# Side-chain substitutions in a minibinder against a SnoaL-like protein

The starting design, a 66-residue minibinder, lay with four strands against a mostly β-strand surface of a SnoaL-like protein from Microbacterium agarici. All structures and binding effects described here were computed, not measured.

Target sequence: MEINLPSDCGNAPRTIIVGEFVAKWAQGESDAVAEWLADEARWSIVGEGTHLGPRGSREAIPRITAERLDVLSIVAHGRFASCDGYLEAGTTRIAFSHVFRFAGASKSAKVAELRTYLVQTS

Starting binder sequence: SPDEYLGTFTAEVDGKLLVIVFLRDENGRFVADVLYEEDGRLRIFRVEVESPGDHEAAIEAWRASR

Here is the predicted structure of the unmutated complex.
């Protein structure tokens, strides 16, 4: 998989964590994704439902085997963060936005709430 | 269903990071989900906008709801 992260998001720990999360998510690495989810995490996938706890990663990984991840932006402020971009496989393109609330301010804090928008654009 | 993703805009407004996701709903209306953190919770304020990507209108509506 080709992975392109935004160069202008800096090296803040939260930004690095979001970049790693979205890359593992795009690769379908559900166990790696689950390690970032709090025990009572709520992962809402708009139009699909809400998944609880770390096992929600198994339901939330992309259904396609992406060849390319392009992350357009990563932003973070305190416990809140977001990223958006595209997954591509052949002629299929999926736009995404992930919006995160972390359980605390520390670098080791896990994701407590996650809202994901996924829309196929081609 | 014809839901469309029309982009994401982020801004800091009144000390809060807003993440604004623009969509076209099933009825063909342009909507914005304004996402923000408050009281330890992820909050969602949904508003109809006249045009896709009108973040100024979404922010104004969010401020008015405060």
């Amino acid at each position: 998989m080709e992975i392109n992260l935004p160069s202008d998001c800096g090296n803040a720990p939260r930004t690095i964590i979001v970049g790693e999360f979205v890359a593992k998510w795009a690769q379908g690495e559900s166990d790696a994704v689950a390690e970032w989810l709090a025990d009572e995490a709520r992962w809402s996938i708009v139009g699909e439902g809400t998944h609880l706890g770390p096992r929600g990663s198994r339901e939330a990984i992309p259904r396609i085997t992406a060849e390319r991840l392009d992350v357009l932006s990563i932003v973070a402020h305190g416990r809140f963060a977001s990223c958006d971009g595209y997954l591509e496989a052949g002629t299929t393109r999926i736009a995404f936005s992930h919006v995160f609330r972390f359980a605390g301010a520390s670098k080791s804090a896990k994701v407590a709430e996650l809202r994901t928008y996924l829309v196929q654009t081609s | 269903s014809p839901d469309e993703y029309l982009g994401t805009f982020t801004a800091e407004v009144d000390g809060k990071l807003l993440v604004i996701v623009f969509l076209r709903d099933e009825n063909g209306r342009f909507v914005a989900d304004v996402l923000y953190e408050e009281d330890g919770r992820l909050r969602i304020f949904r508003v109809e906008v006249e045009s896709p990507g009108d973040h100024e209108a979404a922010i104004e509506a969010w401020r008015a709801s405060r």

Residues numbered 75 and above belong to the target, and lower numbers to the binder unless stated otherwise. On strand 1, Tyr5 rested against Ala95, Ser97 and Val119, and Thr8 hydrogen-bonded to Ser97. Strand 2 ran from Val75 and His77 across Phe80 and Val99 to Tyr117. On strand 3, Asp33 formed a salt bridge with Arg115 and a hydrogen bond with Tyr117. Gly40, in a loop, and Leu42, on strand 4, made backbone hydrogen bonds to Arg101 and Glu113, respectively.

Each variant was made from, and compared with, the best design so far, called the incumbent.

## 1. L17I

Leu17, on strand 2, lay against Val75, His77 and Phe80. With isoleucine there, predicted binding was much weaker. Ile17 kept His77 and Phe80 but lost Val75, and Glu12 slipped off His77. Isoleucine branches next to the backbone, which probably shortened its reach across this patch.

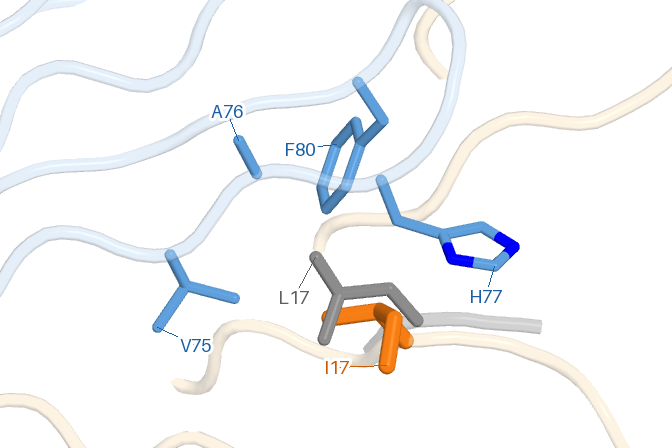
L17I beside target Val75, His77 and Phe80, with the old side chain gray, the new one orange and target residues blue. Dashes in these pictures mark polar contacts in a single prediction; the text follows the consensus of the predictions, so the two can differ.

## 2. L17W + D33Y

Aromatic residues replaced both Leu17 and Asp33, the partner of Arg115 and Tyr117. The pair was expected to reduce affinity sharply, and the binder could not be placed reliably on the target. Tryptophan may have been too large, or the loss of Asp33's polar bonds costly; the two effects could not be separated.

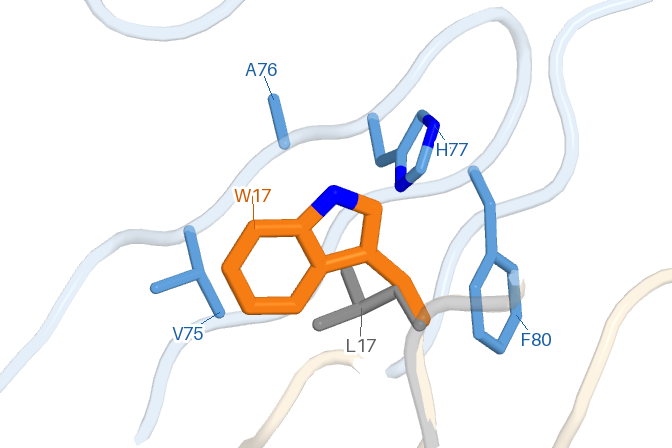
L17W near target Val75, His77 and Phe80, with the variant superimposed on the earlier design's pose.

## 3. L17F

Phenylalanine took Leu17's place over Val75, His77 and Phe80. Predicted binding was stronger, and this variant became the incumbent. Phe17 kept all three partners, its flat ring plausibly suiting the two aromatic ones better. Farther away, Tyr5 gained a hydrogen bond to Asp84 and Pro2 met Val119, while Leu35 lost contact with Tyr117.

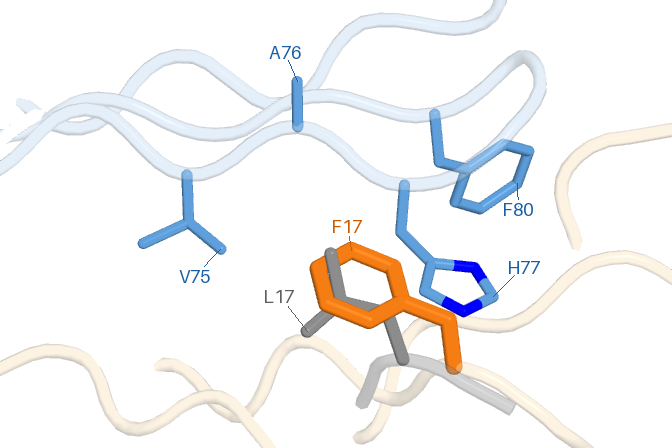
L17F with target Val75, His77 and Phe80.

## 4. L35F

Leu35, on strand 3, touched Val99 and Arg115. Enlarging it to phenylalanine made predicted binding far weaker. The ring reached Tyr117 as well, but the Thr8–Ser97 hydrogen bond and the Asp33–Arg115 salt bridge disappeared. The extra bulk probably shifted the way the two sheets met.

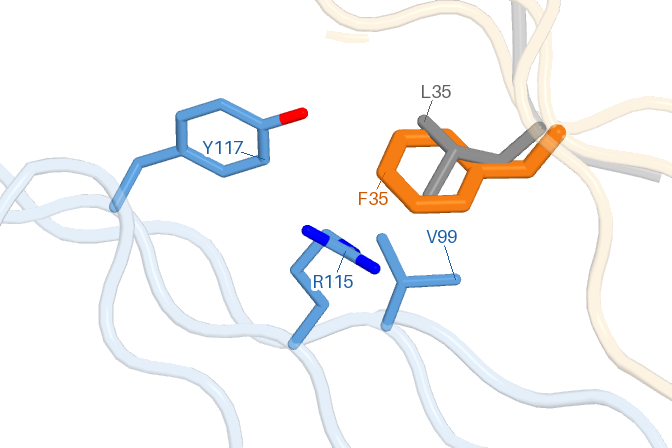
L35F among target Val99, Arg115 and Tyr117.

## 5. E4L + Y36F + L42V

Glu4 only grazed Val119, and Tyr36 likewise Phe80, whereas Leu42 sat against Phe80 and Glu113. A large reduction in affinity was expected from the three substitutions. Leu4 settled on Val119, Phe36 stayed peripheral, and Val42 added contacts with Arg101 and Arg115, including a backbone hydrogen bond to the latter. On strand 1, however, Leu6 moved onto the target and Tyr5 lost Asp84. That rearrangement may have outweighed the gains, though no single substitution could be blamed.

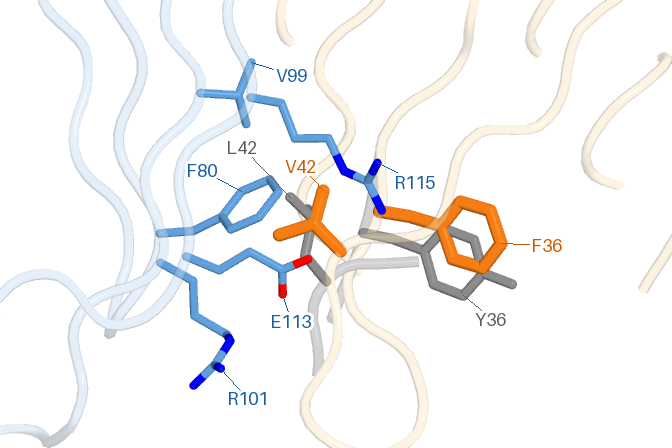
L42V and Y36F near target Phe80, Arg101, Glu113 and Arg115.

## 6. F17L + L35W

Phe17, on the Val75–His77–Phe80 patch, reverted to leucine, and tryptophan replaced Leu35 beside Val99 and Arg115. Predicted binding weakened greatly, with no dependable placement of the binder. The reversion gave up an earlier gain, but designs with Leu17 had docked before, so crowding by Trp35 seemed a likely contributor.

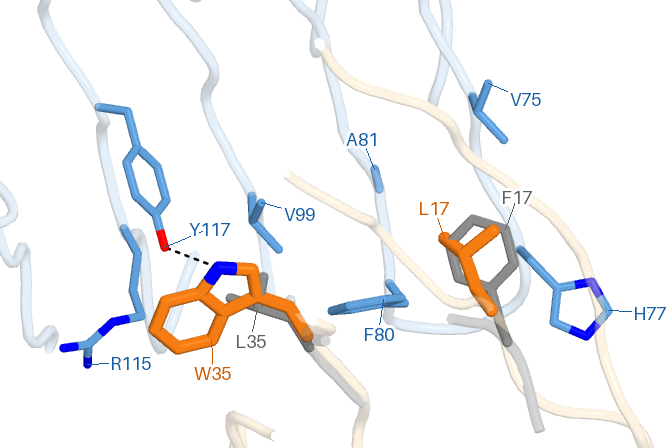
L35W and F17L with target Val75, His77, Phe80, Val99, Arg115 and Tyr117.

## 7. E12Q + E37R

Glu12 brushed His77, while Glu37, on strand 3, formed a salt bridge with Arg79 and lay against Phe80. Replacing both acids was expected to reduce affinity severely. The binder's position became uncertain. An arginine near Arg79 and Arg101 would presumably turn attraction into repulsion, although E12Q may also have contributed.

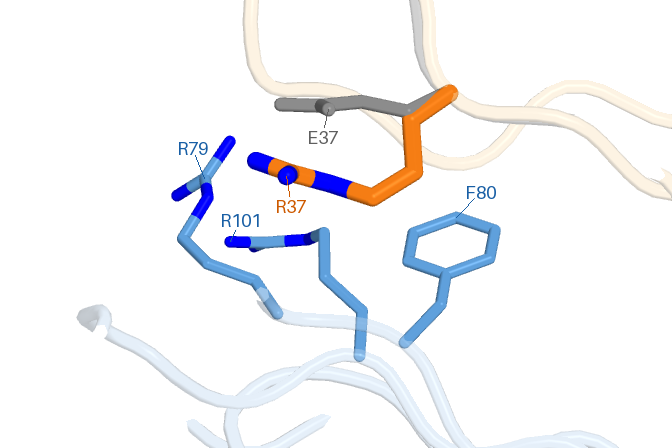
E37R near target Arg79, Phe80 and Arg101, with the variant overlaid on the earlier design's pose.

## 8. Y36S + L42I

Tyr36 had only a glancing contact with Phe80; Leu42 touched Phe80 and Glu113 and bonded to the latter through its backbone. Together the substitutions were expected to enhance affinity, and both were carried forward. Ser36 made no lasting target contact. Ile42 added Val99, Arg101 and Arg115, with a backbone hydrogen bond to Arg115, and Leu35 regained Tyr117. The Asp33–Arg115 salt bridge was lost, so it was apparently dispensable.

Isoleucine favors strands and may have filled this site well. Its credit remained uncertain, because Ser36 came with it and Val42 had made similar contacts in a much poorer variant.

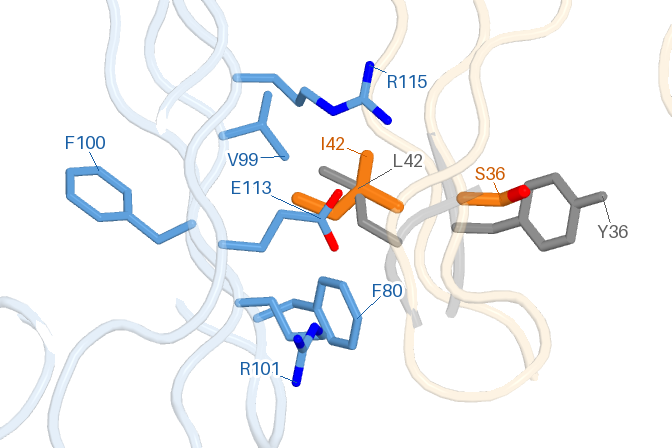
L42I and Y36S with target Phe80, Val99, Arg101, Glu113 and Arg115.

## 9. Y5F

Tyr5 hydrogen-bonded to Asp84 and rested on Asp84, Ala95 and Val119. Removing its hydroxyl left predicted binding much weaker. Phe5 held no stable target contact, and Thr8 switched its hydrogen bond from Ser97 to Asp84. The hydroxyl appeared to anchor the whole ring, and with it this part of strand 1.

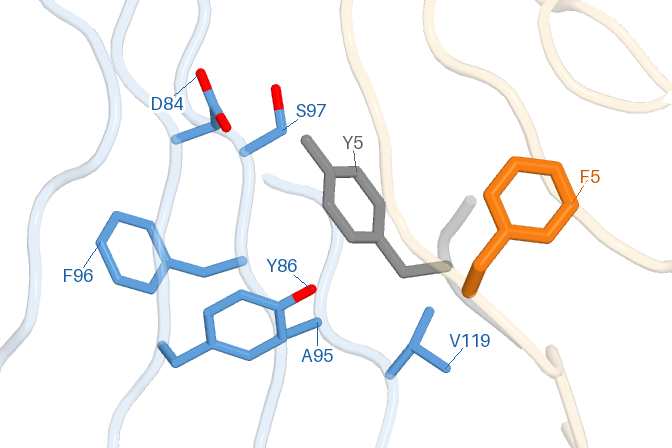
Y5F with target Asp84, Ala95, Ser97 and Val119.

## 10. L35N

Asparagine replaced Leu35, which now touched Val99, Arg115 and Tyr117. Predicted binding was essentially unchanged, and the incumbent was retained. Asn35 stayed against Val99 and hydrogen-bonded to Arg115 and Tyr117, while Ile42 lost its backbone bond to Arg115. Polar bonds seemed to compensate for lost hydrophobic contact, suggesting that size mattered more than polarity here.

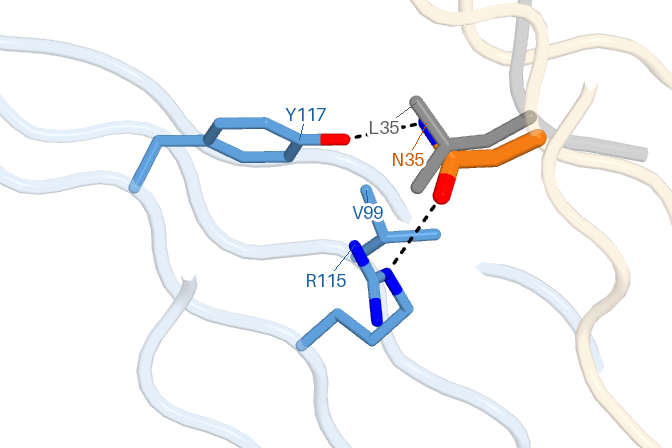
L35N among target Val99, Arg115 and Tyr117.

## 11. L35F + G40K + R41E

Besides Leu35, this variant altered Gly40, whose backbone bonded to Arg101, and Arg41, which lay near the like charges of target Arg42 and Arg101. Affinity was expected to fall steeply, and no reliable binding arrangement emerged. L35F had already been unfavorable alone, and Lys40 may have added repulsion from Arg101. Any benefit of reversing the charge at position 41 was hidden.

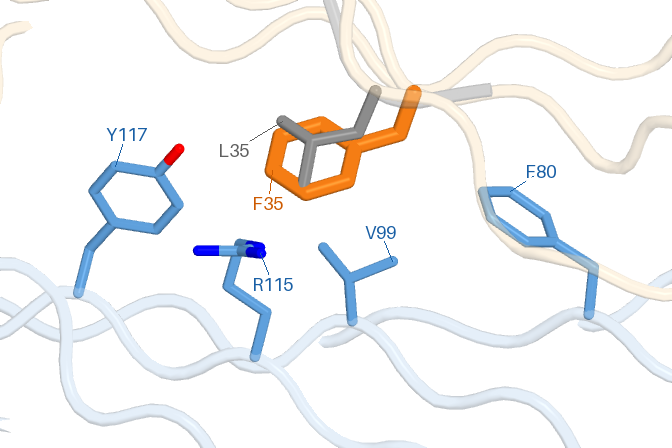
L35F with target Phe80, Val99, Arg115 and Tyr117.

## 12. V19L

Val19, on strand 2, sat against Ser82 and Val99. Leucine at this position gave far weaker predicted binding and left the binder without a well-defined placement. With no contacts to inspect, the cause was uncertain, but leucine branches farther from the backbone and may not have fitted this central space.

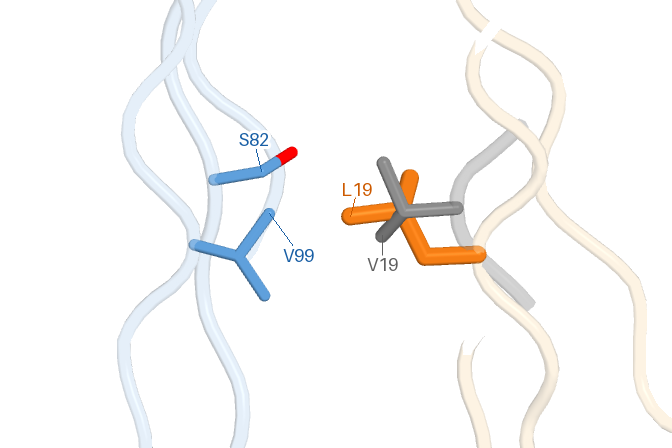
V19L beside target Ser82 and Val99.

## 13. P2F + G40D + I44T

Pro2 touched Val119, Gly40 made its backbone bond to Arg101, and Ile44, on strand 4, lay against Arg115. Predicted binding strengthened, and all three substitutions entered the incumbent. Asp40 kept the backbone bond and added a salt bridge to Arg79. Thr44 hydrogen-bonded to Arg115, while Phe2 only skimmed target Val46 and Val119. Ile42 gained Leu114 but lost its backbone bond to Arg115. Giving two target arginines polar partners was a plausible explanation, although no substitution was tested alone.

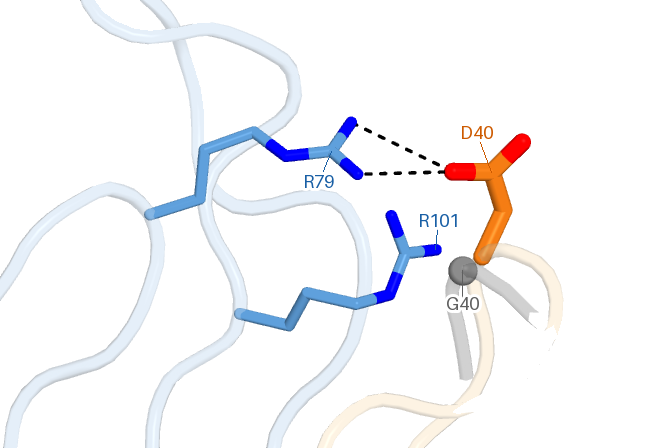
G40D with target Arg79 and Arg101.

## 14. V19I + R41K

Val19 now touched Phe80, Ser82 and Val99. Arg41 formed a salt bridge with Glu113 but also pressed against target Arg42. The pair was expected to leave affinity about the same and was not carried forward. Ile19 kept all three contacts, suggesting that valine's branching near the backbone was the feature to preserve. Lys41 only brushed Arg101 and Glu113, so losing an attraction and a repulsion may have roughly balanced out.

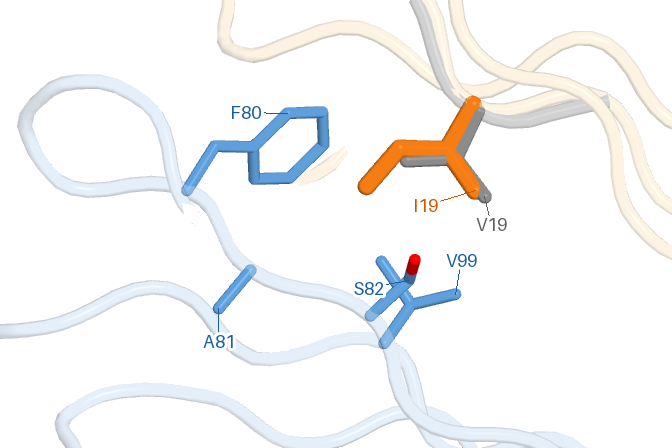
V19I with target Phe80, Ser82 and Val99.

## 15. F2L + L23E + D33L

Phe2 lay loosely by target Val46 and Val119. Leu23 and Asp33 both touched Tyr117, the aspartate also through a hydrogen bond. Predicted binding became much weaker, and the complex could not be modelled with confidence. The substitutions swapped the hydrophobic and acidic neighbors of Tyr117, which probably disrupted that site, though the share of each was unknown.

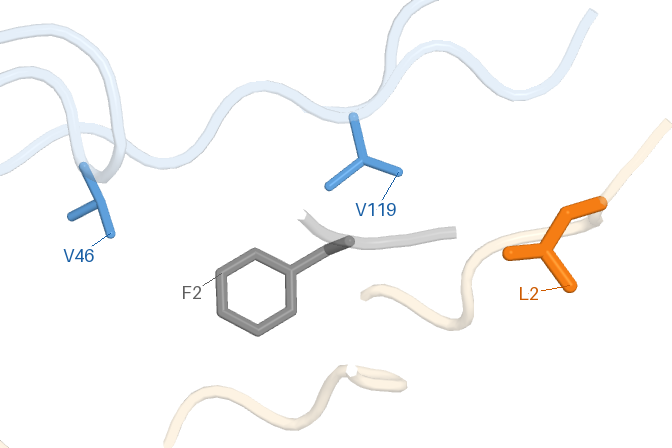
F2L near target Val46 and Val119, with the variant superimposed on the earlier design's pose.

## 16. E12V + D33Y + I42A

Glu12 sat at the fringe of His77, Asp33 bonded to Tyr117, and Ile42 spanned Phe80, Val99, Arg101 and Glu113 through Arg115. The combination was expected to reduce affinity. Val12 remained marginal, and Tyr33 touched Tyr117 without the hydrogen bond. Ala42 kept only Phe80 and the backbone bond to Glu113. Lost packing and the lost hydrogen bond could both have contributed. Because Tyr33 still allowed docking here, Trp17 became the likelier cause of the uncertain placement in variant 2.

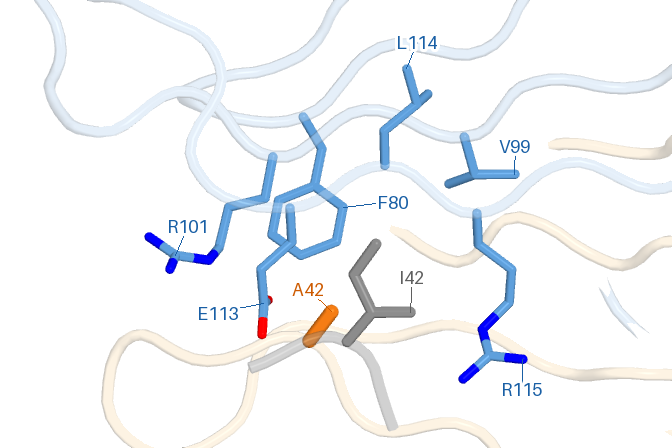
I42A with target Phe80, Val99, Arg101, Glu113, Leu114 and Arg115.

## The best design and what the target favors

Variant 13 was the best overall, carrying P2F + L17F + Y36S + G40D + L42I + I44T. Its predicted binding was far stronger than that of the starting design, and its interface was modelled with confidence.

Final binder sequence: SFDEYLGTFTAEVDGKFLVIVFLRDENGRFVADVLSEEDDRIRTFRVEVESPGDHEAAIEAWRASR

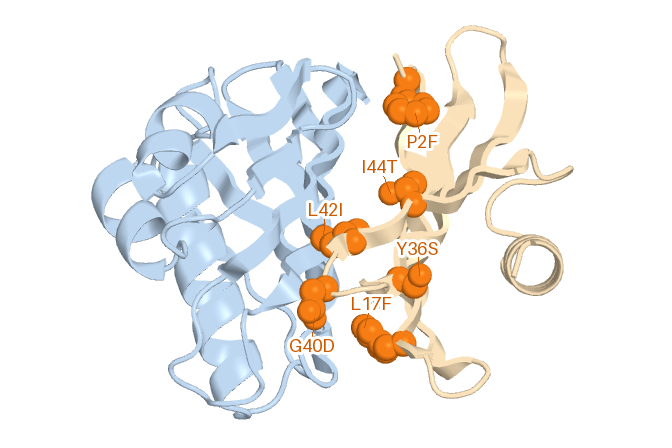
The whole final complex, with the target pale blue, the binder pale orange and the side chains that differ from the start as orange spheres.

The predictions favored a closely fitted core. Position 17 did best with phenylalanine over Val75, His77 and Phe80. Position 19 suited valine or isoleucine against Ser82 and Val99, and position 35 accepted leucine or asparagine beside Val99, Arg115 and Tyr117. Isoleucine was favored at 42, between Phe80 and Arg115, though only in combination with another substitution.

Around that core, the predictions favored matched polar groups: Tyr5 bonded to Asp84, Thr8 to Ser97, and Asp33 to Tyr117, with Leu23 alongside. On evidence from combined substitutions, the target's arginines suited acids at 37 and 40, facing Arg79, and threonine at 44, facing Arg115.

The predictions argued against isoleucine at 17, leucine at 19, aromatic rings at 35 and removal of the Tyr5 hydroxyl. Less directly, they disfavored tryptophan at 17, alanine at 42, positive charge at 37 or 40, and swapping the chemistry of positions 23 and 33.